Recognition of an aromatic and charged site on a cyclophilin-like protein

A surface that mixes aromatic rings with charged side chains poses a double problem. A binder must cover the rings, yet compensate the polar groups that it takes out of water. The target here, a bacterial cyclophilin-like domain-containing protein, presented such a surface, with tyrosines and tryptophans lying among acidic and basic residues on its loops and strands. The structures were models, and every effect on binding was a computed judgement of a modelled interface, not a measurement.

Target sequence: MLAAAAAVALATSGAATQSANAAPDSSADSPSRKLSGKKIEVHVGTKSFVVDLYDNPTADDLLQRLPLTLKSTNYPGYDEKIIRLEQPLSMQGAPPGDDPRIPEVGYYHPGQWIALYYGHIGYWQGKVPLGRIHASVSDIGAIPEDAPVRIVGLSTVRQQ

Starting minibinder, 67 residues: DYEDYRQRKRYYQDVLFEAEEMLTKGYEGGNYEIIYEAMRALFGSEEITRETLLAVIRELRRRLAAL

Backbone model:
């Protein structure tokens, strides 16, 4: 959709209508973003961020693999810090794609990586939201290339 | 249409990224499957070597520039 150009109408709709075909089947009100109540911590370089995991099978799969020791790198041309995984996460029940919130943690299945989003990304097939990250976009953007990454689960809700 | 163009461009970018990572950081931890798929589609081969990775990069840079 080229709605930002005001004068450009998307071909799928008549006058002044929205080309909302990507948005409704993407992440606008994704059930994939319901909070699970579970938390993880991402240590990247010298910083640590708490992430509230979403309640979806992809995020559950990540949690079951923790702890993980990995590395961060940049993906050229996008405002994301990526953390490559040795094995893919589950895509069970995943939507066709997602348009990330900013800031956020997500999974990109074609690339087999977790990403920390700190700028404009857009809708992409194979993206799944993983959790809400407690970090500013500037803190994420400042992570150096090849930073060491440690991801650990945090204790679930205390019984006491 | 425009969405098909975006997704195809992204696919080329993803393959280029992985091929360049394999060349610079070795083959460990790579997404071998995206490279195998690209090699099958481009050359009918799955052999990953420095030479075949460079061939993938060259061809996909050419296709990306032609979009």
């Amino acid at each position: 959709m080229l709605a930002a150009a005001a004068a450009v109408a998307l071909a799928t709709s008549g006058a002044a209508t929205q080309s909302a075909n990507a948005a409704p089947d993407s992440s606008a009100d994704s059930p994939s973003r319901k909070l699970s109540g579970k938390k993880i911590e991402v240590h990247v370089g010298t910083k640590s961020f708490v992430v509230d995991l979403y309640d979806n099978p992809t995020a559950d799969d990540l949690l079951q693999r923790l702890p993980l020791t990995l590395k961060s790198t940049n993906y050229p041309g996008y405002d994301e810090k990526i953390i490559r995984l040795e094995q893919p996460l589950s895509m069970q029940g995943a939507p066709p794609g997602d348009d990330p919130r900013i800031p956020e943690v997500g999974y990109y299945h074609p690339g087999q990586w977790i990403a920390l989003y700190y700028g404009h990304i857009g809708y992409w097939q194979g993206k799944v939201p993983l959790g809400r990250i407690h970090a500013s976009v500037s803190d994420i953007g400042a992570i150096p290339e090849d930073a060491p990454v440690r991801i650990v689960g945090l204790s679930t809700v205390r019984q006491q | 249409d425009y969405e098909d163009y975006r997704q195809r461009k992204r696919y080329y970018q993803d393959v280029l990224f992985e091929a360049e990572e394999m060349l610079t950081k070795g083959y460990e931890g790579g997404n071998y499957e995206i490279i195998y798929e690209a090699m099958r589609a481009l050359f009918g081969s799955e052999e990953i070597t420095r030479e075949t990775l460079l061939a993938v990069i060259r061809e996909l840079r050419r296709r990306l520039a032609a979009l």

The binder initially met the target mainly through its first helix. Its Arg6 and Gln7 lay against target Trp124, its Arg10 and Asp14 engaged a group of tyrosines, and its Phe17 rested on target Thr73, Tyr75, Pro76, Ile82 and Trp113. Binder Glu18 and Glu21 formed salt bridges with target Arg84, and binder Lys25 with target Asp146. Each candidate was made from, and compared with, the incumbent, meaning the best design up to that point.

For the p.Asp14Asn candidate, binding was expected to be much weaker than the incumbent's. Binder Asp14, in the first helix, had hydrogen-bonded to target Tyr75 and Tyr108, whereas the asparagine variant yielded no reliable complex. An amide is nearly the size of a carboxylate but is uncharged and a weaker acceptor, so the tyrosine hydroxyls may have favored the charged partner.

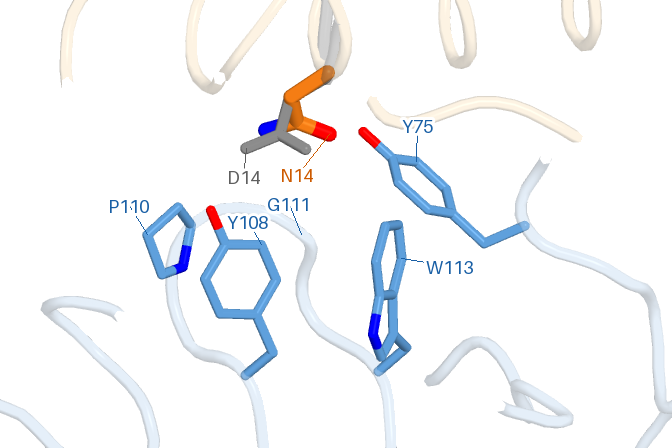
The p.Asp14Asn change overlaid on the incumbent's complex near target Tyr75 and Tyr108, with the old side chain gray, the new one orange and target residues blue. Dashes in these pictures mark polar contacts in a single prediction; only those that persist from model to model count as bonds in the text.

The candidate p.Glu3Ala/p.Asn31Tyr/p.Ile34Met was a large predicted regression. In the binder's loop, Asn31 had hydrogen-bonded to the backbone of target Pro110 and lain against Gln112. Binder Glu3 in the first helix and Ile34 in the second had only grazed target Tyr123 and Pro110, respectively. The variant could not be placed with confidence, and no single change could be blamed.

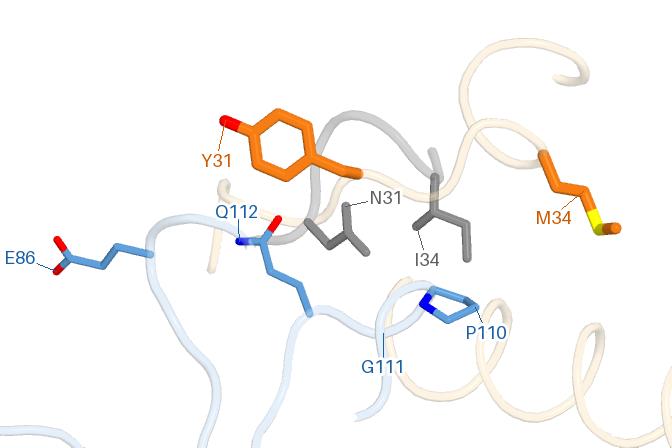
The p.Asn31Tyr/p.Ile34Met changes overlaid near target Glu86, Pro110, Gly111 and Gln112.

With p.Asn31Gln introduced, predicted affinity fell. The loop amide, now one methylene longer, hydrogen-bonded to the backbone of target Gly111 instead of Pro110 and no longer lay against Gln112. The binder shifted, and its Phe17 took over from its Glu21 in packing against target Arg84. The extra reach apparently altered the fit unfavorably even though a hydrogen bond survived.

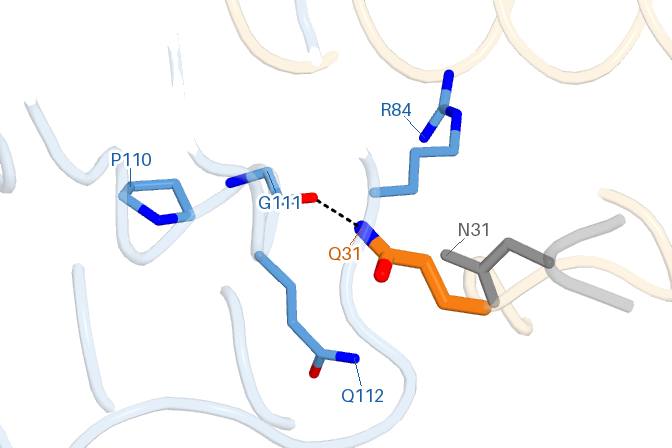
The p.Asn31Gln change near target Arg84, Pro110, Gly111 and Gln112, with the old binder superposed on the new complex.

For p.Gln7Glu/p.Arg10Phe/p.Glu21Ala, far weaker binding was expected, and no dependable complex emerged. All three sites lay in the first helix. Gln7 had rested on target Trp124 and Gln125, Arg10 on target Tyr75, Tyr78, Tyr108 and Trp124, and Glu21 had paired with target Arg84. Phenylalanine removed a positive charge close to target Lys127, but any benefit from that did not rescue the combination.

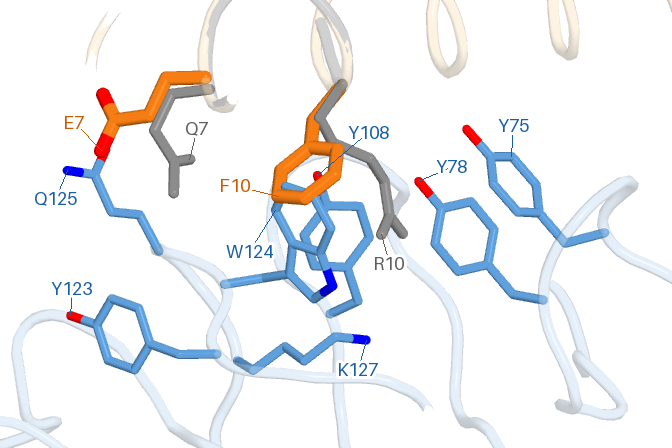
The p.Gln7Glu/p.Arg10Phe changes overlaid among target Tyr75, Tyr78, Tyr108, Trp124, Gln125 and Lys127.

The candidate p.Glu33Tyr was a predicted improvement and became the incumbent. Glu33, in the binder's loop, had made no lasting contact, whereas the tyrosine lay against target Gln112. A ring offers a broad face for packing and is easier to take out of water than a carboxylate, which may explain the gain.

The binder also settled differently. Its Gln7 gained a hydrogen bond to the backbone of target Gln125, and its Glu18 packed against target Arg84 and Trp113. In exchange, binder Arg10 left target Tyr108, binder Asp14 lost its backbone hydrogen bond to target Tyr75, and binder Glu21 stopped packing on target Arg84 while keeping the salt bridge.

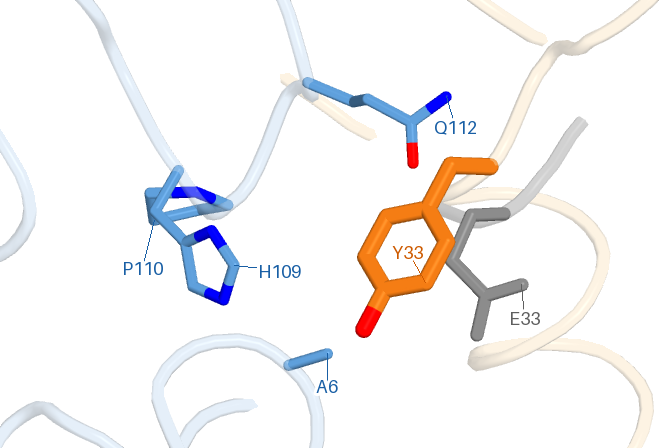
The p.Glu33Tyr change near target His109, Pro110 and Gln112, with the old binder superposed on the new complex.

With p.Tyr33Ala/p.Ile34Leu/p.Ala38Leu introduced, predicted affinity fell sharply. Alanine gave up the ring's contact with target Gln112, and neither leucine in the second helix engaged the target steadily. The binder moved, bringing its Tyr32 onto target Pro110 but drawing its Asp14 off target Tyr108 and its Phe17 and Glu18 off target Trp113. Loss of the ring was a plausible cause, though it was not isolated.

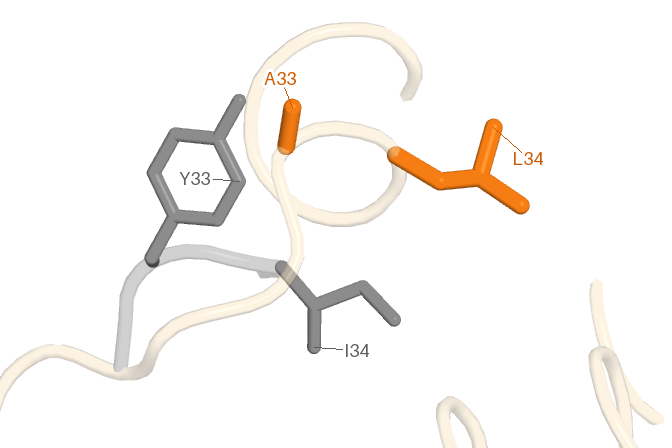
The p.Tyr33Ala/p.Ile34Leu changes, with the old binder superposed and no target residue near enough to be drawn.

For p.Glu21Asp/p.Tyr32Phe/p.Ile34Val, binding was expected to be much weaker than the incumbent's. Binder Asp21 kept both the salt bridge to target Arg84 and the unfavorable proximity to target Glu145. In the loop, Phe32 lost the contact that Tyr32 had made with target Arg84, while binder Val34 met target Gly111. The shifted binder also lost the contacts of its Gln7, Glu18 and Tyr33 with the target's Gln125 backbone, Trp113 and Gln112, respectively. These conservative changes together disturbed widely separated parts of the interface.

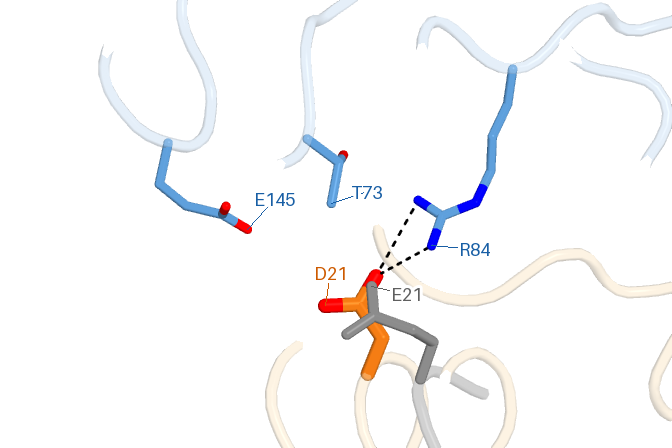
The p.Glu21Asp change beside target Thr73, Arg84 and Glu145.

The candidate p.Gln13Ile/p.Asn31Arg/p.Met39Ala was a large predicted regression, with no trustworthy binding arrangement. In the incumbent, first-helix Gln13 brushed target Tyr75 and Tyr78, loop Asn31 now lay against target Glu86, and second-helix Met39 had no regular partner. Arginine might have paired with that glutamate, but there was no evidence that it did, and the three effects could not be separated.

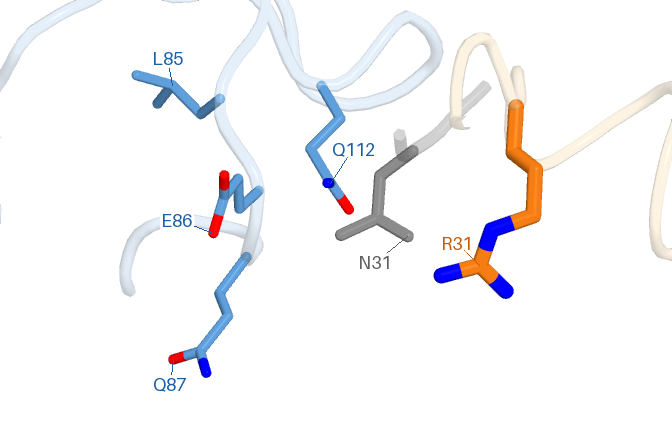
The p.Asn31Arg change overlaid near target Leu85, Glu86, Gln87 and Gln112.

With p.Glu21Val introduced, predicted affinity dropped steeply. Valine removed the like charge near target Glu145, but it forfeited the salt bridge and scarcely reached target Arg84. The binder shifted, its Asp14 ceasing to pack against target Tyr108 and its Phe17 and Glu18 against target Trp113. A short, branched hydrocarbon probably suited neither these polar surroundings nor the helix that carried it.

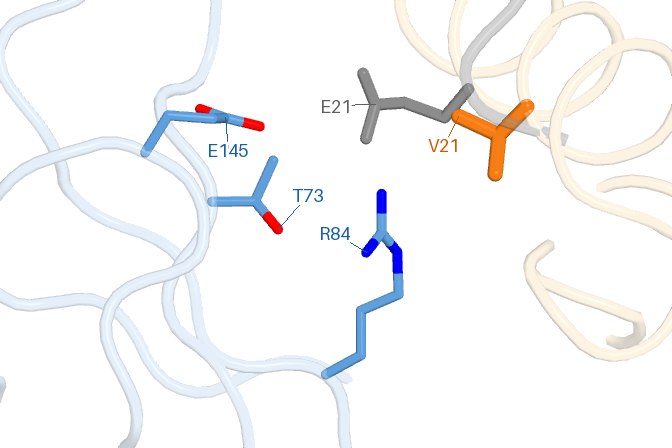
The p.Glu21Val change beside target Thr73, Arg84 and Glu145.

For p.Glu3Ser, far weaker binding was expected, and the model found no convincing complex. Glu3, near the start of the binder's first helix, had made only glancing contact with target Tyr123. The contacts did not explain so large an effect.

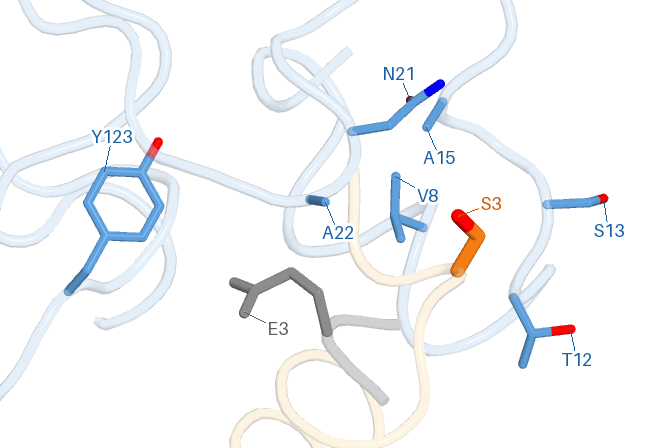
The p.Glu3Ser change overlaid near target Tyr123 and N-terminal residues including Val8, Thr12 and Ser13.

The candidate p.Tyr11His was a predicted regression. Neither side chain at this first-helix position held a steady contact with the target. Binder Asp14 and Gly29 gained backbone hydrogen bonds to target Tyr75 and Arg84, respectively, while binder Tyr33 came away from target Gln112. The effect seemed indirect, and was consistent with the loop ring's contact being useful.

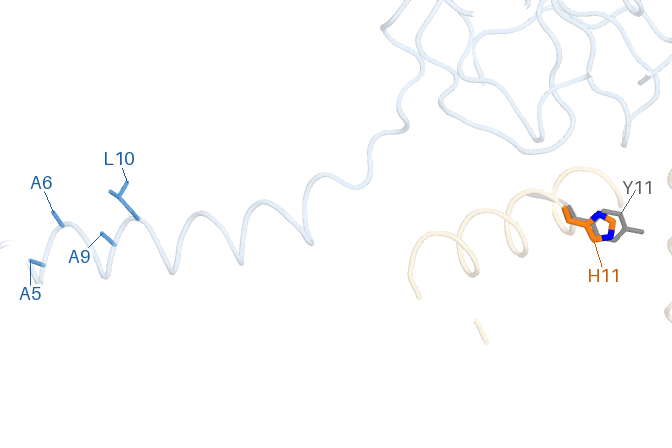
The p.Tyr11His change near target Ala5, Ala6, Ala9 and Leu10.

With p.Glu37Trp introduced, predicted affinity fell sharply and the binder's placement became uncertain. Glu37, in the second helix, had no consistent target partner, so no lost contact accounted for the result. An added ring was evidently not a benefit in itself.

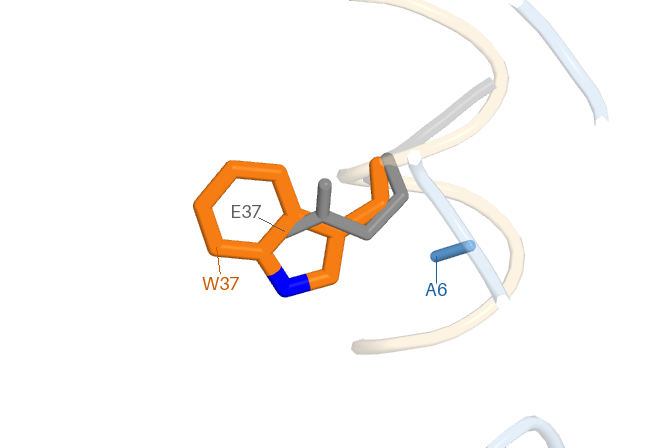
The p.Glu37Trp change overlaid near target Ala6.

For p.Glu3Lys/p.Arg10Lys/p.Gln13Glu, binding was expected to be much weaker, and no reliable complex formed. Binder Glu3 and Gln13 had been marginal contacts, but binder Arg10 in this incumbent lay against target Tyr75, Tyr78 and Trp124 and formed a salt bridge with target Glu80. Lysine retained the charge without the flat guanidinium group that stacks well on rings. That may have mattered, although either accompanying change could also have been responsible.

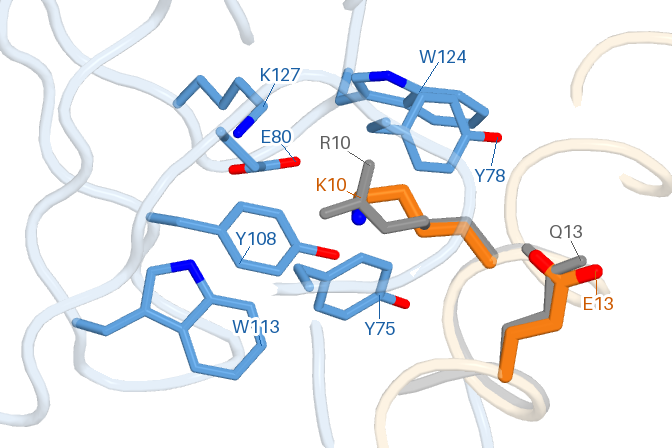
The p.Arg10Lys/p.Gln13Glu changes overlaid among target Tyr75, Tyr78, Glu80, Trp124 and Lys127.

The candidate p.Arg10Ser was a large predicted regression, again without a credible complex. This change isolated binder position 10. Serine had neither the length to cover the target's aromatic rings nor the charge to pair with its Glu80, suggesting that arginine's contributions outweighed any repulsion from target Lys127.

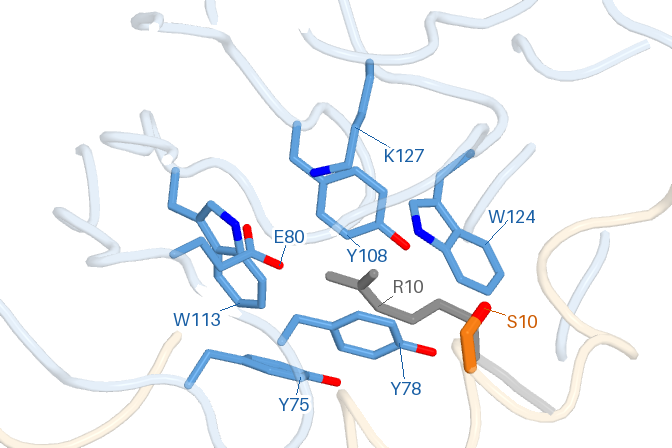
The p.Arg10Ser change overlaid among target Tyr75, Tyr78, Glu80, Trp124 and Lys127.

With p.Glu18Lys introduced, predicted affinity dropped steeply, and no binding arrangement could be trusted. Binder Glu18 had lain against target Arg84 and Trp113 and formed a salt bridge with the arginine. Reversing the charge presumably turned that attraction into repulsion.

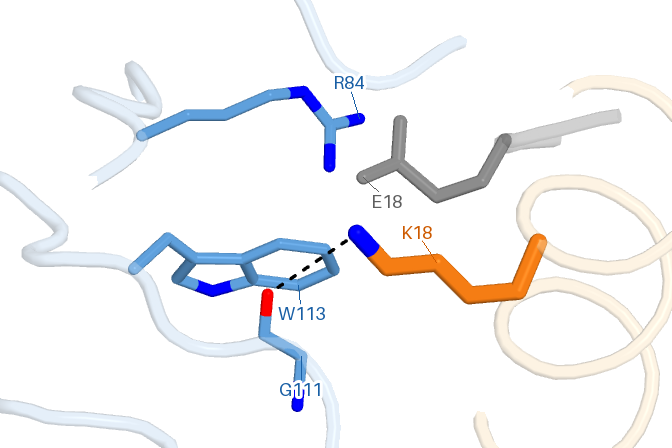
The p.Glu18Lys change beside target Arg84, Gly111 and Trp113.

For p.Arg8His/p.Arg10Glu/p.Phe17Met, far weaker binding was expected, and the complex was not modelled with confidence. Binder Arg8 had no steady partner, but the other two first-helix sites were central. Glutamate at position 10 would have faced target Glu80 with a like charge, and methionine replaced the rigid ring lying on target Tyr75, Pro76, Ile82 and Trp113 with a flexible chain. Either could have been costly.

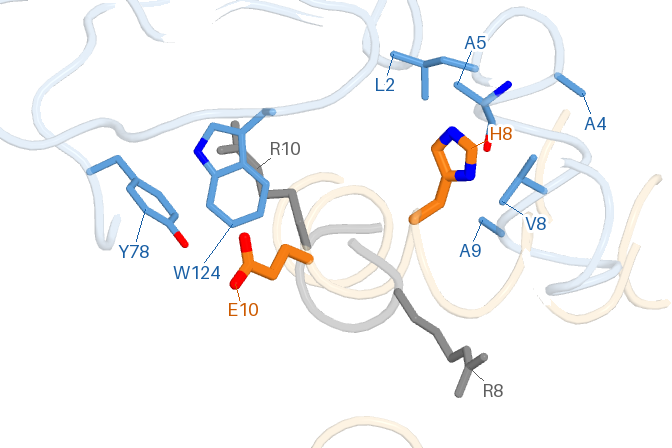
The p.Arg8His/p.Arg10Glu changes overlaid near target Tyr78, Trp124 and N-terminal residues including Ala5 and Val8.

The candidate p.Glu3Asn/p.Arg10Gln/p.Leu42Val was a large predicted regression that likewise lacked a dependable complex. Binder Glu3 had been peripheral, and second-helix Leu42 had not engaged the target consistently. Glutamine at position 10 could offer hydrogen bonds but no salt bridge to target Glu80. The result fitted a preference for arginine without independently establishing it.

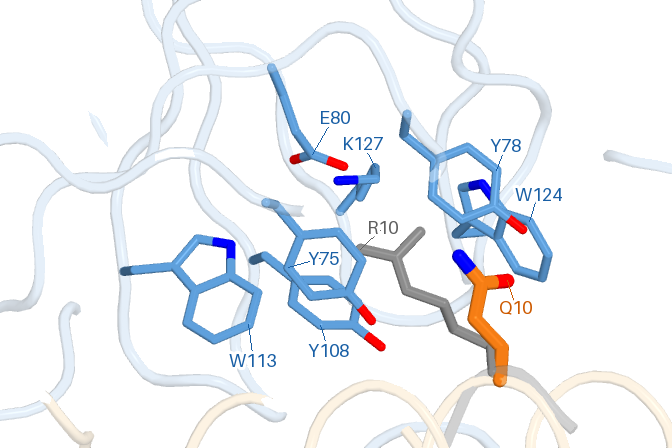
The p.Arg10Gln change overlaid among target Tyr75, Tyr78, Glu80, Trp124 and Lys127.

With p.Glu3Ser/p.Glu18Asp/p.Glu21Gln introduced, predicted affinity rose, and this candidate became the incumbent. Binder Ser3 made no lasting contact. The shorter Asp18 kept the salt bridge to target Arg84 but gave up packing against it and Trp113. Neutral Gln21 lightly touched target Thr73, Arg84 and Glu145, losing its salt bridge along with the like-charge encounter. Elsewhere, binder Asp14 regained its backbone hydrogen bond to target Tyr75, binder Phe17 reached target Asn74, and binder Lys25 packed against target Glu145.

One reading was that a single carboxylate satisfied the target's Arg84, while glutamine eased repulsion from its Glu145 and, unlike valine, remained polar. No change could take the credit alone. Notably, p.Glu3Ser had been strongly unfavorable by itself, so its predicted effect depended on its neighbors in the sequence.

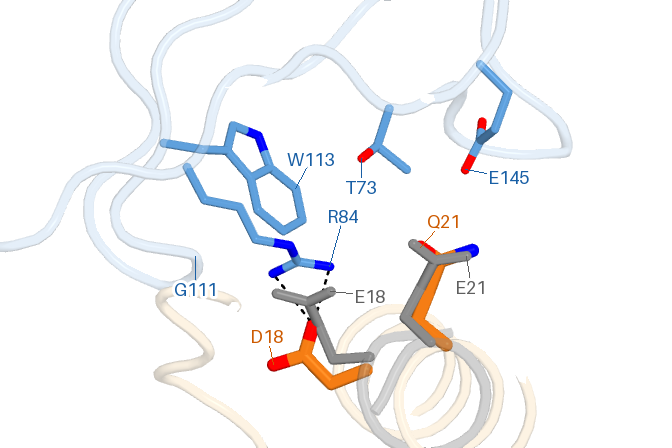
The p.Glu18Asp/p.Glu21Gln changes near target Thr73, Arg84, Gly111, Trp113 and Glu145.

This design, which carried p.Glu3Ser/p.Glu18Asp/p.Glu21Gln/p.Glu33Tyr, was the best overall. Its interface was modelled with confidence, and it was predicted to bind far better than the starting design.

Final binder sequence: DYSDYRQRKRYYQDVLFDAEQMLTKGYEGGNYYIIYEAMRALFGSEEITRETLLAVIRELRRRLAAL

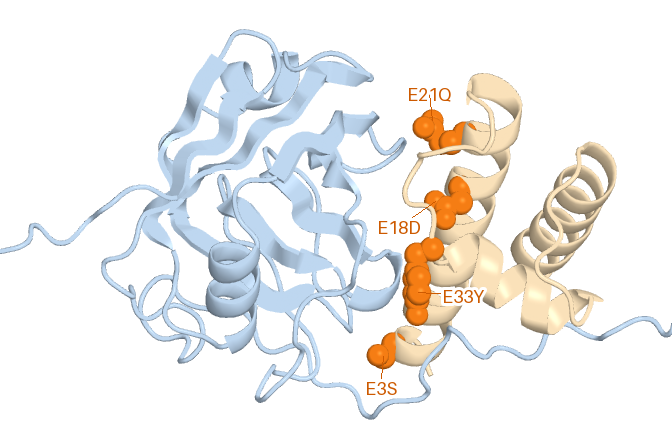
The whole final complex, with the target pale blue, the binder pale orange and the side chains that differ from the start as orange spheres.

The predictions favored a first helix that matched the target's rings and charges together. The clearest preferences were for arginine at binder position 10, against target Tyr75, Tyr78, Trp124 and Glu80, aspartate at 14 for target Tyr75 and Tyr108, and an acid at 18 for target Arg84. Neutral, polar glutamine at 21 suited the space between target Arg84 and Glu145, at least alongside Ser3 and Asp18. Binder Phe17 covered the patch around target Pro76, Ile82 and Trp113, Arg6 and Gln7 held target Trp124, and Lys25 paired with target Glu145 and Asp146, though none of these was tested alone.

In the binder's loop, the predictions favored tyrosine at 33, which finally lay over target Pro110, Gly111 and Gln112, and retained Asn31 and Tyr32 beside target Arg84. They weighed against neutralizing position 14, replacing arginine at 10, placing a positive charge at 18 or a branched hydrocarbon at 21, and lengthening the amide at 31. They also advised caution at positions with little or no contact, since single changes at 3, 11 and 37 each lowered predicted binding.